# Shaping a minibinder for the chi subunit of DNA polymerase III

The target is the chi subunit of DNA polymerase III from Pseudomonadota, part of the machinery that copies the bacterial chromosome.

Target sequence: MTKIDFYVGKTHGLQARLMLACKVVVKAYQQQMHTYIHTDSATTSQRLDDLLWTFNDLLFIPHALAPVREQNELILIGHDHEPMENCGLLINLSNEVPGFFSRFERLAEILDQEEPVIHAGRKRYQFYRDRGYNLDYHQLKI

Starting minibinder, 68 residues: ELTFAELLKRLRIKKEFYRFSRRAGFEGNRENFEKLLEFIEENYGDVGSLSDEELERIFREFIEEYRQ

Predicted starting complex, target first:
Amino acid sequence: MTKIDFYVGKTHGLQARLMLACKVVVKAYQQQMHTYIHTDSATTSQRLDDLLWTFNDLLFIPHALAPVREQNELILIGHDHEPMENCGLLINLSNEVPGFFSRFERLAEILDQEEPVIHAGRKRYQFYRDRGYNLDYHQLKI
Amino acid sequence: ELTFAELLKRLRIKKEFYRFSRRAGFEGNRENFEKLLEFIEENYGDVGSLSDEELERIFREFIEEYRQ
């Protein structure tokens, strides 16, 4: 049954949430965990793709944009994609419950202090809780 | 240590090398990227701004030498 972790940052704006997602990706990559990041648009997916290359000049984290995976990349980013294989960690950057989330061993929900994000996130938290999923909540210092 | 201009150049080369490696069937990883940077320094020295065509040519030269 999917283990769900909510990470709530103290900042506003999409850039801070994308940075949090990058930090989660680093930890997942170090553990050799297959990871899919679900975004809400092609624009956000492209922005995260570029950020993973640039956010830390000392890191090299191979990744791909769904559905193309040519070097068995552990990290995949998408917005209109439904993974059928390699369902380890799901990182949700959208405002909806991904319909395929239960295929994954773990789900990371990335929130910030923007009111629409918090509001949608509370709805998803209640959705998971009402269905008996194992939930943890993490208030980040950033 | 790195100037801002040097950092931007390195980050551009990192992204472009990975994309080129995918097309060329060459393994795009940190080890090979570091070898590429050494190759560039040894064979081209302190290069200024590089066009996309120049980078692609350098990547092809690197991959051919490294595969052998």
């Amino acid at each position: 049954m999917t283990k769900i972790d909510f990470y709530v940052g103290k900042t506003h704006g999409l850039q801070a949430r994308l940075m949090l997602a990058c930090k989660v990706v680093v930890k997942a990559y170090q553990q050799q965990m297959h990871t899919y990041i679900h975004t809400d648009s092609a624009t956000t997916s492209q922005r995260l793709d570029d950020l993973l290359w640039t956010f830390n000049d000392l890191l090299f984290i191979p990744h791909a944009l769904a559905p193309v995976r040519e070097q068995n990349e552990l990290i995949l980013i998408g917005h209109d994609h439904e993974p059928m294989e390699n369902c380890g960690l799901l990182i949700n950057l959208s405002n909806e419950v991904p319909g395929f989330f239960s295929r994954f061993e773990r789900l990371a929900e990335i929130l910030d202090q923007e009111e629409p994000v918090i509001h949608a996130g509370r709805k998803r938290y209640q959705f998971y809780r009402d269905r008996g999923y194992n939930l943890d909540y993490h208030q980040l210092k950033i | 240590e790195l100037t801002f201009a040097e950092l931007l150049k390195r980050l551009r080369i990192k992204k472009e090398f990975y994309r080129f490696s995918r097309r060329a069937g060459f393994e795009g990883n940190r080890e090979n990227f570091e070898k590429l940077l050494e190759f560039i320094e040894e064979n081209y020295g302190d290069v200024g701004s590089l066009s996309d065509e120049e980078l692609e040519r350098i990547f092809r030269e690197f991959i051919e030498e490294y595969r052998q």

The target site spans a helix carrying D49, D50, W53 and T54, and loops carrying D57, L58, L59, F60, P62 and E70 through E73. It mixes acidic and hydrophobic side chains.

All structures and outcomes here are computed, not measured, and real binding may differ. Each step mutates the best design so far.

## 1. Y18->H

The starting design has no reliable placement on the target, so its contacts are unknown. Would Y18->H, in binder helix 1, make binding weaker or stronger?

Result: Weaker, the prediction says. The variant cannot be placed reliably either, so no contact explains the drop.

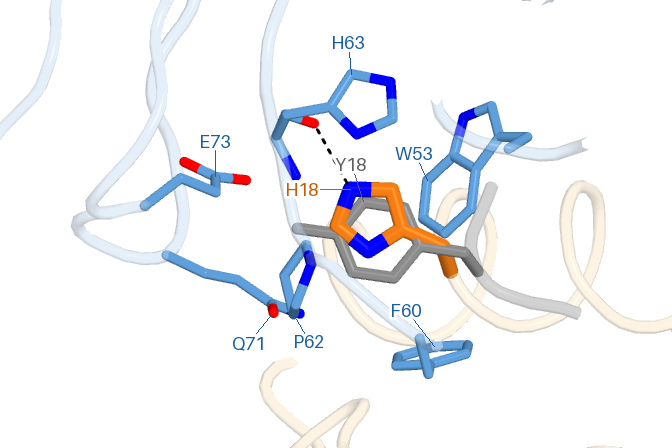
Y18->H near target W53, F60, P62 and E73, with the old side chain gray, the new one orange and target residues blue. The close-ups each come from a single predicted structure, whose polar contacts are dashed; the text follows the consensus of the predictions, so the two can differ.

## 2. R30->G

Binder R30 sits in helix 2, with no known partner. Does R30->G give better affinity than the starting design has?

Result: No, poorer predicted affinity. The placement stays uncertain. Glycine may loosen the helix, though that is only a guess from general chemistry.

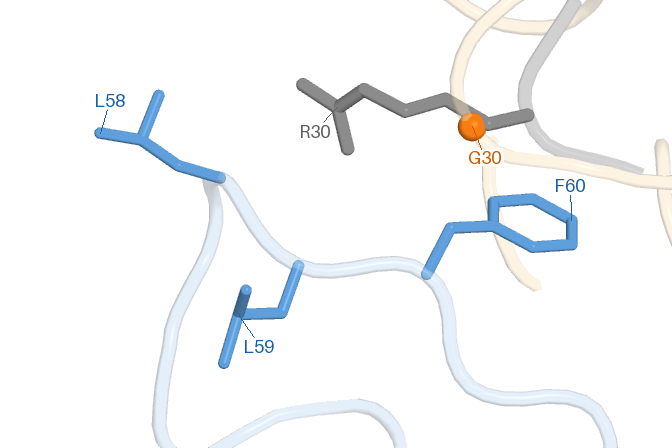
R30->G beside target L58, L59 and F60.

## 3. Y18->L

Back in helix 1, leucine replaces the aromatic ring with a branched hydrocarbon. Is the Y18->L variant going to bind worse?

Result: Yes, it is expected to bind worse. There is again no trustworthy interface to explain why.

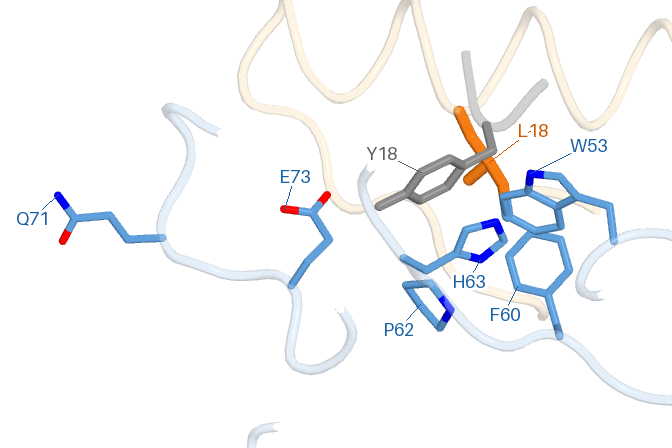
Y18->L near target W53, F60, P62 and E73.

## 4. L2->S/R10->L/F33->E

These mutations fall in the binder's opening loop, helix 1 and helix 2. Does L2->S/R10->L/F33->E impair binding?

Result: Yes, predicted binding is impaired. Extra negative charge might suit an acidic site poorly, but the placement is unresolved and the three effects cannot be separated. The starting design stays.

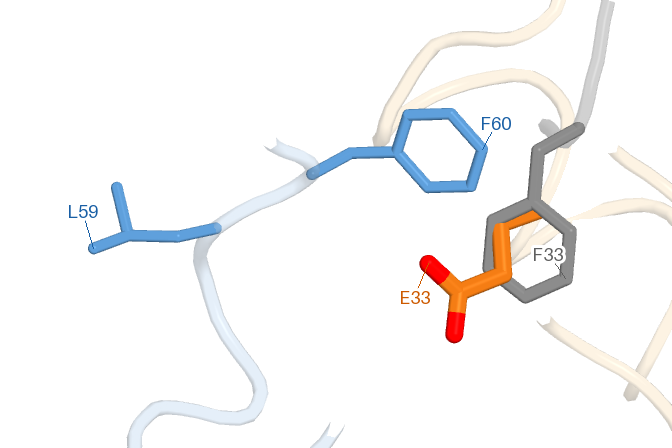
F33->E beside target L59 and F60.

## 5. L7->I

This swap in helix 1 keeps the side chain's size and moves its branch toward the backbone. Is binding gained or reduced with L7->I?

Result: Gained, as modelled. The binder now takes a well-defined position, with I7 against target D57. The new shape may help the helix settle, although one contact hardly explains the change. L7->I is carried forward.

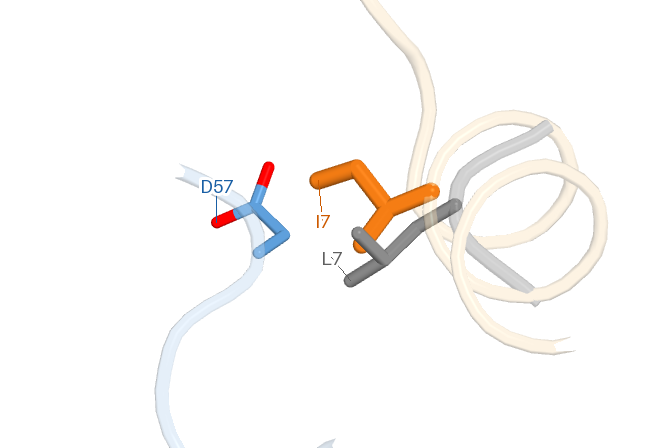
L7->I next to target D57.

## 6. N29->D

Binder N29, in the loop between helices 1 and 2, only grazes target F60. What does N29->D do to binding?

Result: Predicted binding is about unchanged. D29 grazes F60 too, while the backbone of binder G28 loses a hydrogen bond to target Q71. Aspartate's similar shape probably makes it tolerable. It is not kept.

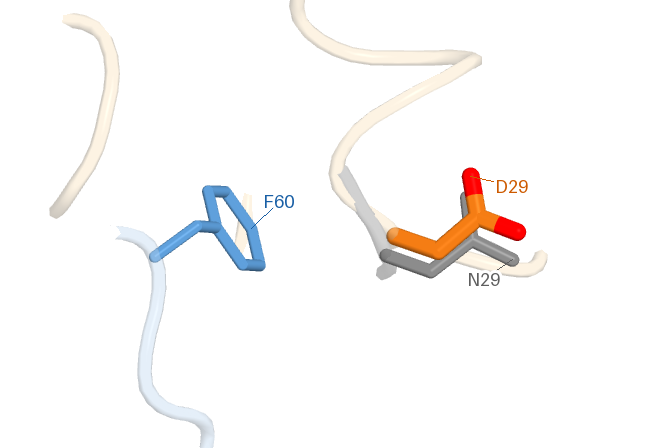
N29->D next to target F60.

## 7. Y18->H

With I7 present, binder Y18 rests against target W53, F60, P62 and E73, and hydrogen bonds to E73. Would the Y18->H variant bind more weakly or more strongly?

Result: Far more weakly, by prediction. The binder no longer has a dependable placement. This version of the interface may rely on tyrosine's larger ring and longer reach, and Y18 stays.

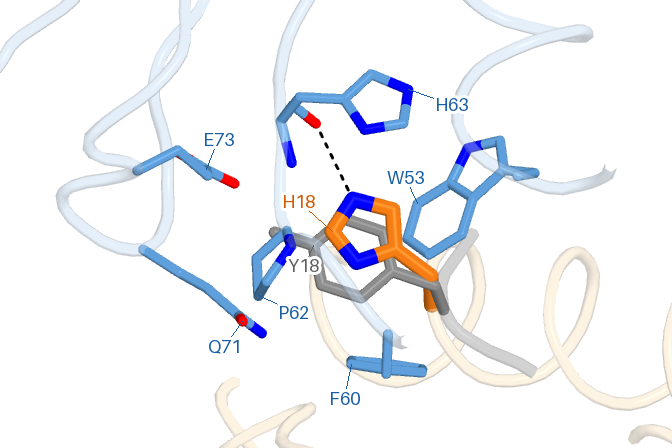
Y18->H among target W53, F60, P62 and E73.

## 8. L11->G/G28->A/R30->M

Binder L11, in helix 1, touches target T54 and D57. The backbone of loop residue G28 hydrogen bonds to target Q71, while R30 bonds to the target's L58 backbone and leans on F60. Does L11->G/G28->A/R30->M improve affinity?

Result: Yes, computed affinity is better, and all three are kept. G11 only brushes target W53 and T54, A28 meets F60, and M30 lies against L58 and F60. Binder R10 and K15 gain salt bridges to target D57 and D49, respectively.

The binder gives up its backbone bonds to Q71, I7's contact with D57 and R22's salt bridge to target E70. Hydrophobic packing and new charge pairs plausibly outweigh those losses, but no single mutation can take the credit.

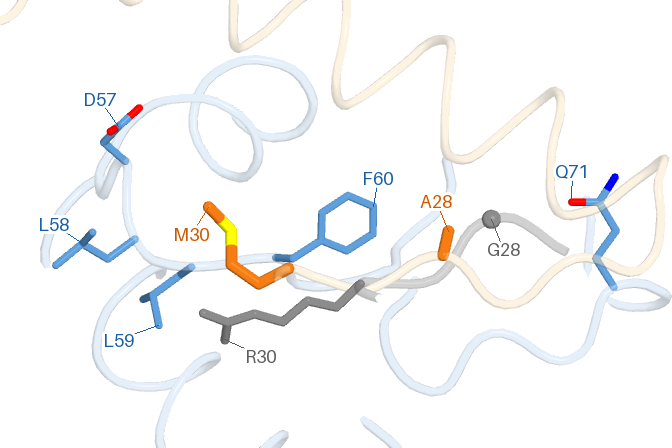
R30->M and G28->A near target L58, F60 and Q71.

## 9. E54->Q

Binder E54, in helix 3, makes no lasting contact with the target. Is the E54->Q variant going to bind worse?

Result: No, it is predicted to bind about equally. Q54 also stays off the interface, which probably explains the tolerance. Binder M30 picks up target L59, but the mutation is not kept.

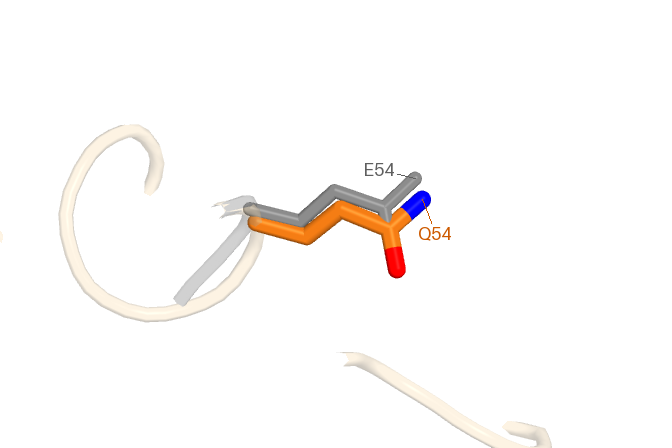
E54->Q, with no target residue close enough to draw.

## 10. R22->M

Binder R22, in helix 1, touches target Q71 and forms a salt bridge with E73. Does R22->M impair binding?

Result: No, modelled binding is left essentially intact. M22 keeps the Q71 contact without the salt bridge, suggesting that this charge pair adds little here. R22 stays.

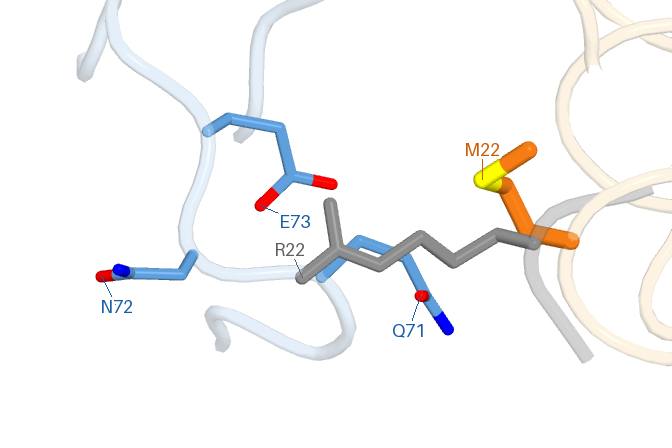
R22->M beside target Q71, N72 and E73.

## 11. N29->F

Binder loop residue N29 still makes only glancing contact with target F60. Is binding gained or reduced with N29->F?

Result: Sharply reduced, in the prediction, and the binder's position becomes uncertain. Since aspartate is tolerated in step 6, the loop may need a small polar residue to turn properly, or lack room for a ring.

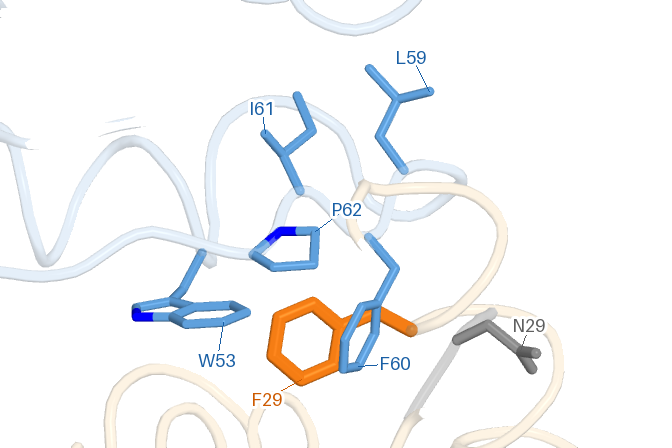
N29->F laid onto the earlier design's pose, near target W53, L59, F60 and P62.

## 12. K14->L/R22->E/A28->M

Binder K14, in helix 1, hydrogen bonds to the backbones of target W53 and L59 and lies against W53 and F60. R22 meets target Q71 and E73, and A28 touches F60. How does binding fare with K14->L/R22->E/A28->M?

Result: Predicted binding is severely impaired, with no reliable placement. Leucine cannot make lysine's hydrogen bonds, glutamate may repel E73, and methionine may crowd the loop. Any of these could contribute.

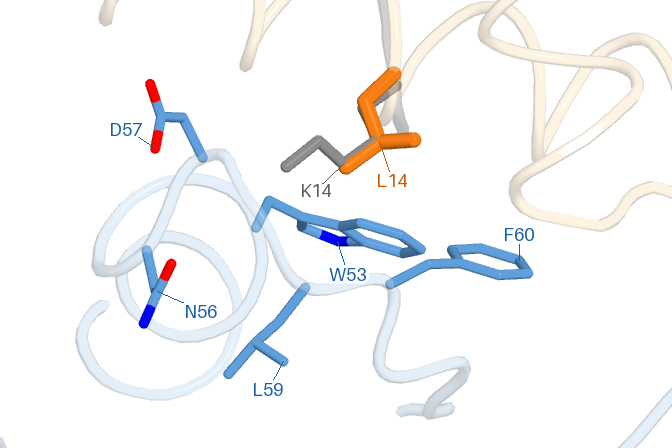
K14->L among target W53, D57, L59 and F60.

## 13. A28->K

The methyl group of binder A28 sits against target F60. Would the A28->K variant bind more weakly or more strongly than the best design so far?

Result: More weakly, as computed. Yet K28 keeps F60 and hydrogen bonds to target Q71, and binder R22 gains a salt bridge with target E70. The contacts do not explain the loss; confining a long, charged side chain may cost more than they return.

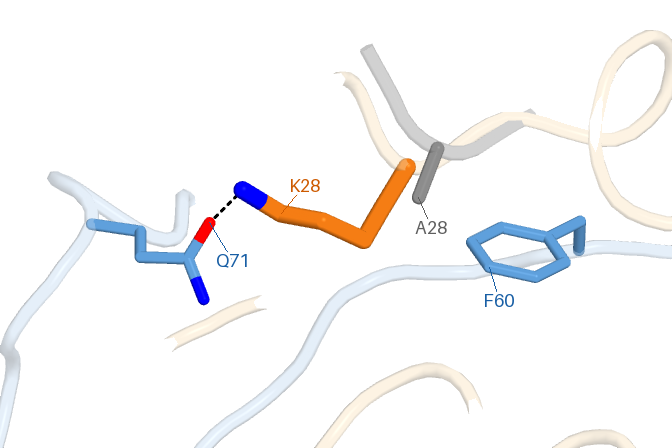
A28->K beside target F60 and Q71.

## 14. Y18->H

Binder Y18 still contacts target W53, F60 and P62 and hydrogen bonds to E73, now with step 8's mutations in place. Does Y18->H give this design better affinity?

Result: Yes, better predicted affinity, and it is kept. H18 retains those three contacts and the hydrogen bond. Binder K14 trades its bond to the target's W53 backbone for one to the D57 backbone, and M30 reaches target L59.

Only L11->G/G28->A/R30->M separates this from step 7, where the same swap fares badly. Those mutations probably reseat the binder so that a smaller polar ring fits.

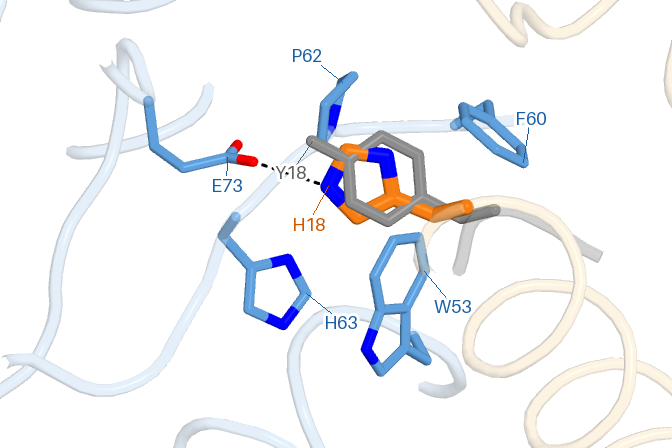
Y18->H among target W53, F60, P62, H63 and E73.

## 15. K15->L/A28->W/F33->W

Binder K15, in helix 1, forms salt bridges with target D49 and D50 and rests on W53. Binder A28 and F33 both touch target F60. Is K15->L/A28->W/F33->W going to make binding worse?

Result: Yes, far worse in the prediction, with no dependable placement. Lost salt bridges and two bulky rings crowding F60 are both plausible causes, and this step cannot tell them apart.

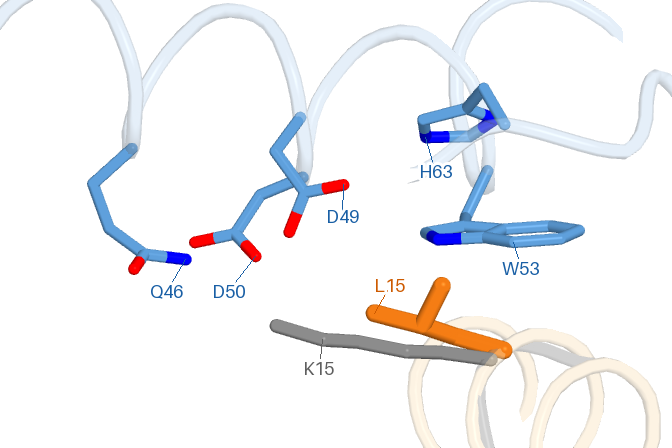
K15->L laid onto the earlier design's pose, near target D49, D50 and W53.

## 16. L37->Y

Binder L37, in helix 2, has no consistent partner on the target. Does L37->Y impair binding?

Result: No, it improves predicted binding and is carried forward. Y37 has no steady partner either. However, binder R10 now rests against target D57 and K14 gains a salt bridge to it, while binder F17 leaves target F60. The effect seems indirect, perhaps through a shift in how the helices pack.

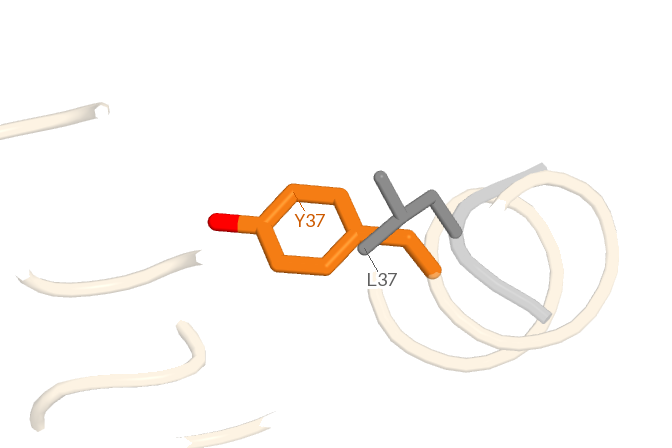
L37->Y, with no target residue near enough to show.

## 17. L8->A/N32->K/R60->E

Binder L8, in helix 1, skims target T54, while binder N32 and R60, in helices 2 and 3, lack stable target contacts. Is binding gained or reduced with L8->A/N32->K/R60->E?

Result: Neither; it is expected to be about the same. A8 still skims T54, and binder F17 regains target F60. These positions appear peripheral, and the mutations are not kept.

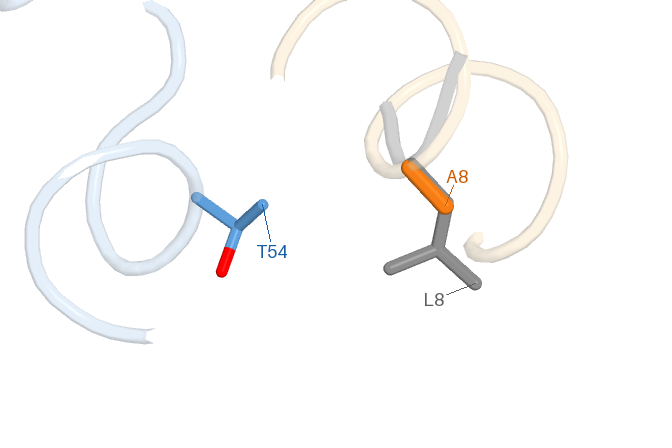
L8->A next to target T54.

## What this target wants from a binder

The best design overall comes from step 16 and carries L7->I/L11->G/Y18->H/G28->A/R30->M/L37->Y. It is predicted to bind far better than the start, through a confidently modelled interface.

Final sequence: ELTFAEILKRGRIKKEFHRFSRRAGFEANMENFEKLYEFIEENYGDVGSLSDEELERIFREFIEEYRQ

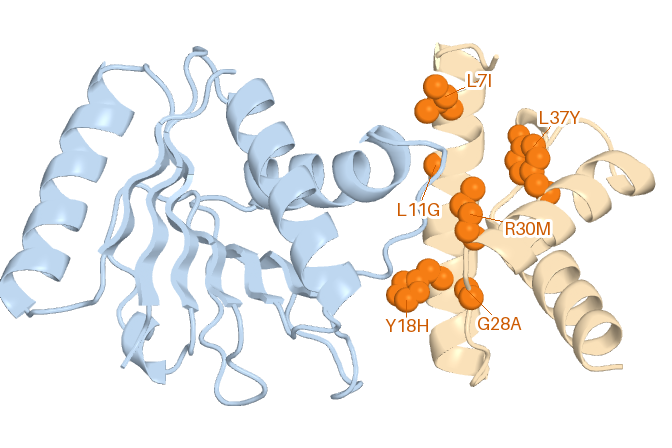
The final complex, with the target pale blue, the binder pale orange and side chains that differ from the start as orange spheres.

The predictions favor long, positive side chains along binder helix 1. R10 and K14 pair with target D57, and K15 with D49 and D50. Both lysines also lie against target W53, and K14 hydrogen bonds to the target backbone. Binder R22 pairs with target E73, though methionine does about as well there.

They also favor hydrophobic cover for target F60: a small alanine at binder position 28, phenylalanine at 33, and a methionine at 30 that also reaches target L58 and L59. Binder position 18 suits a ring that can rest on target W53 and P62 while hydrogen bonding to E73, with histidine preferred only after step 8's mutations. Binder I7, which ends up against target T54, and Y37, off the interface, each improve predicted binding as single changes.

The predictions disfavor a bulky ring at binder position 29 and lysine at 28. They also disfavor the combinations that remove K14 or K15 while enlarging residue 28, although the individual causes there remain unresolved.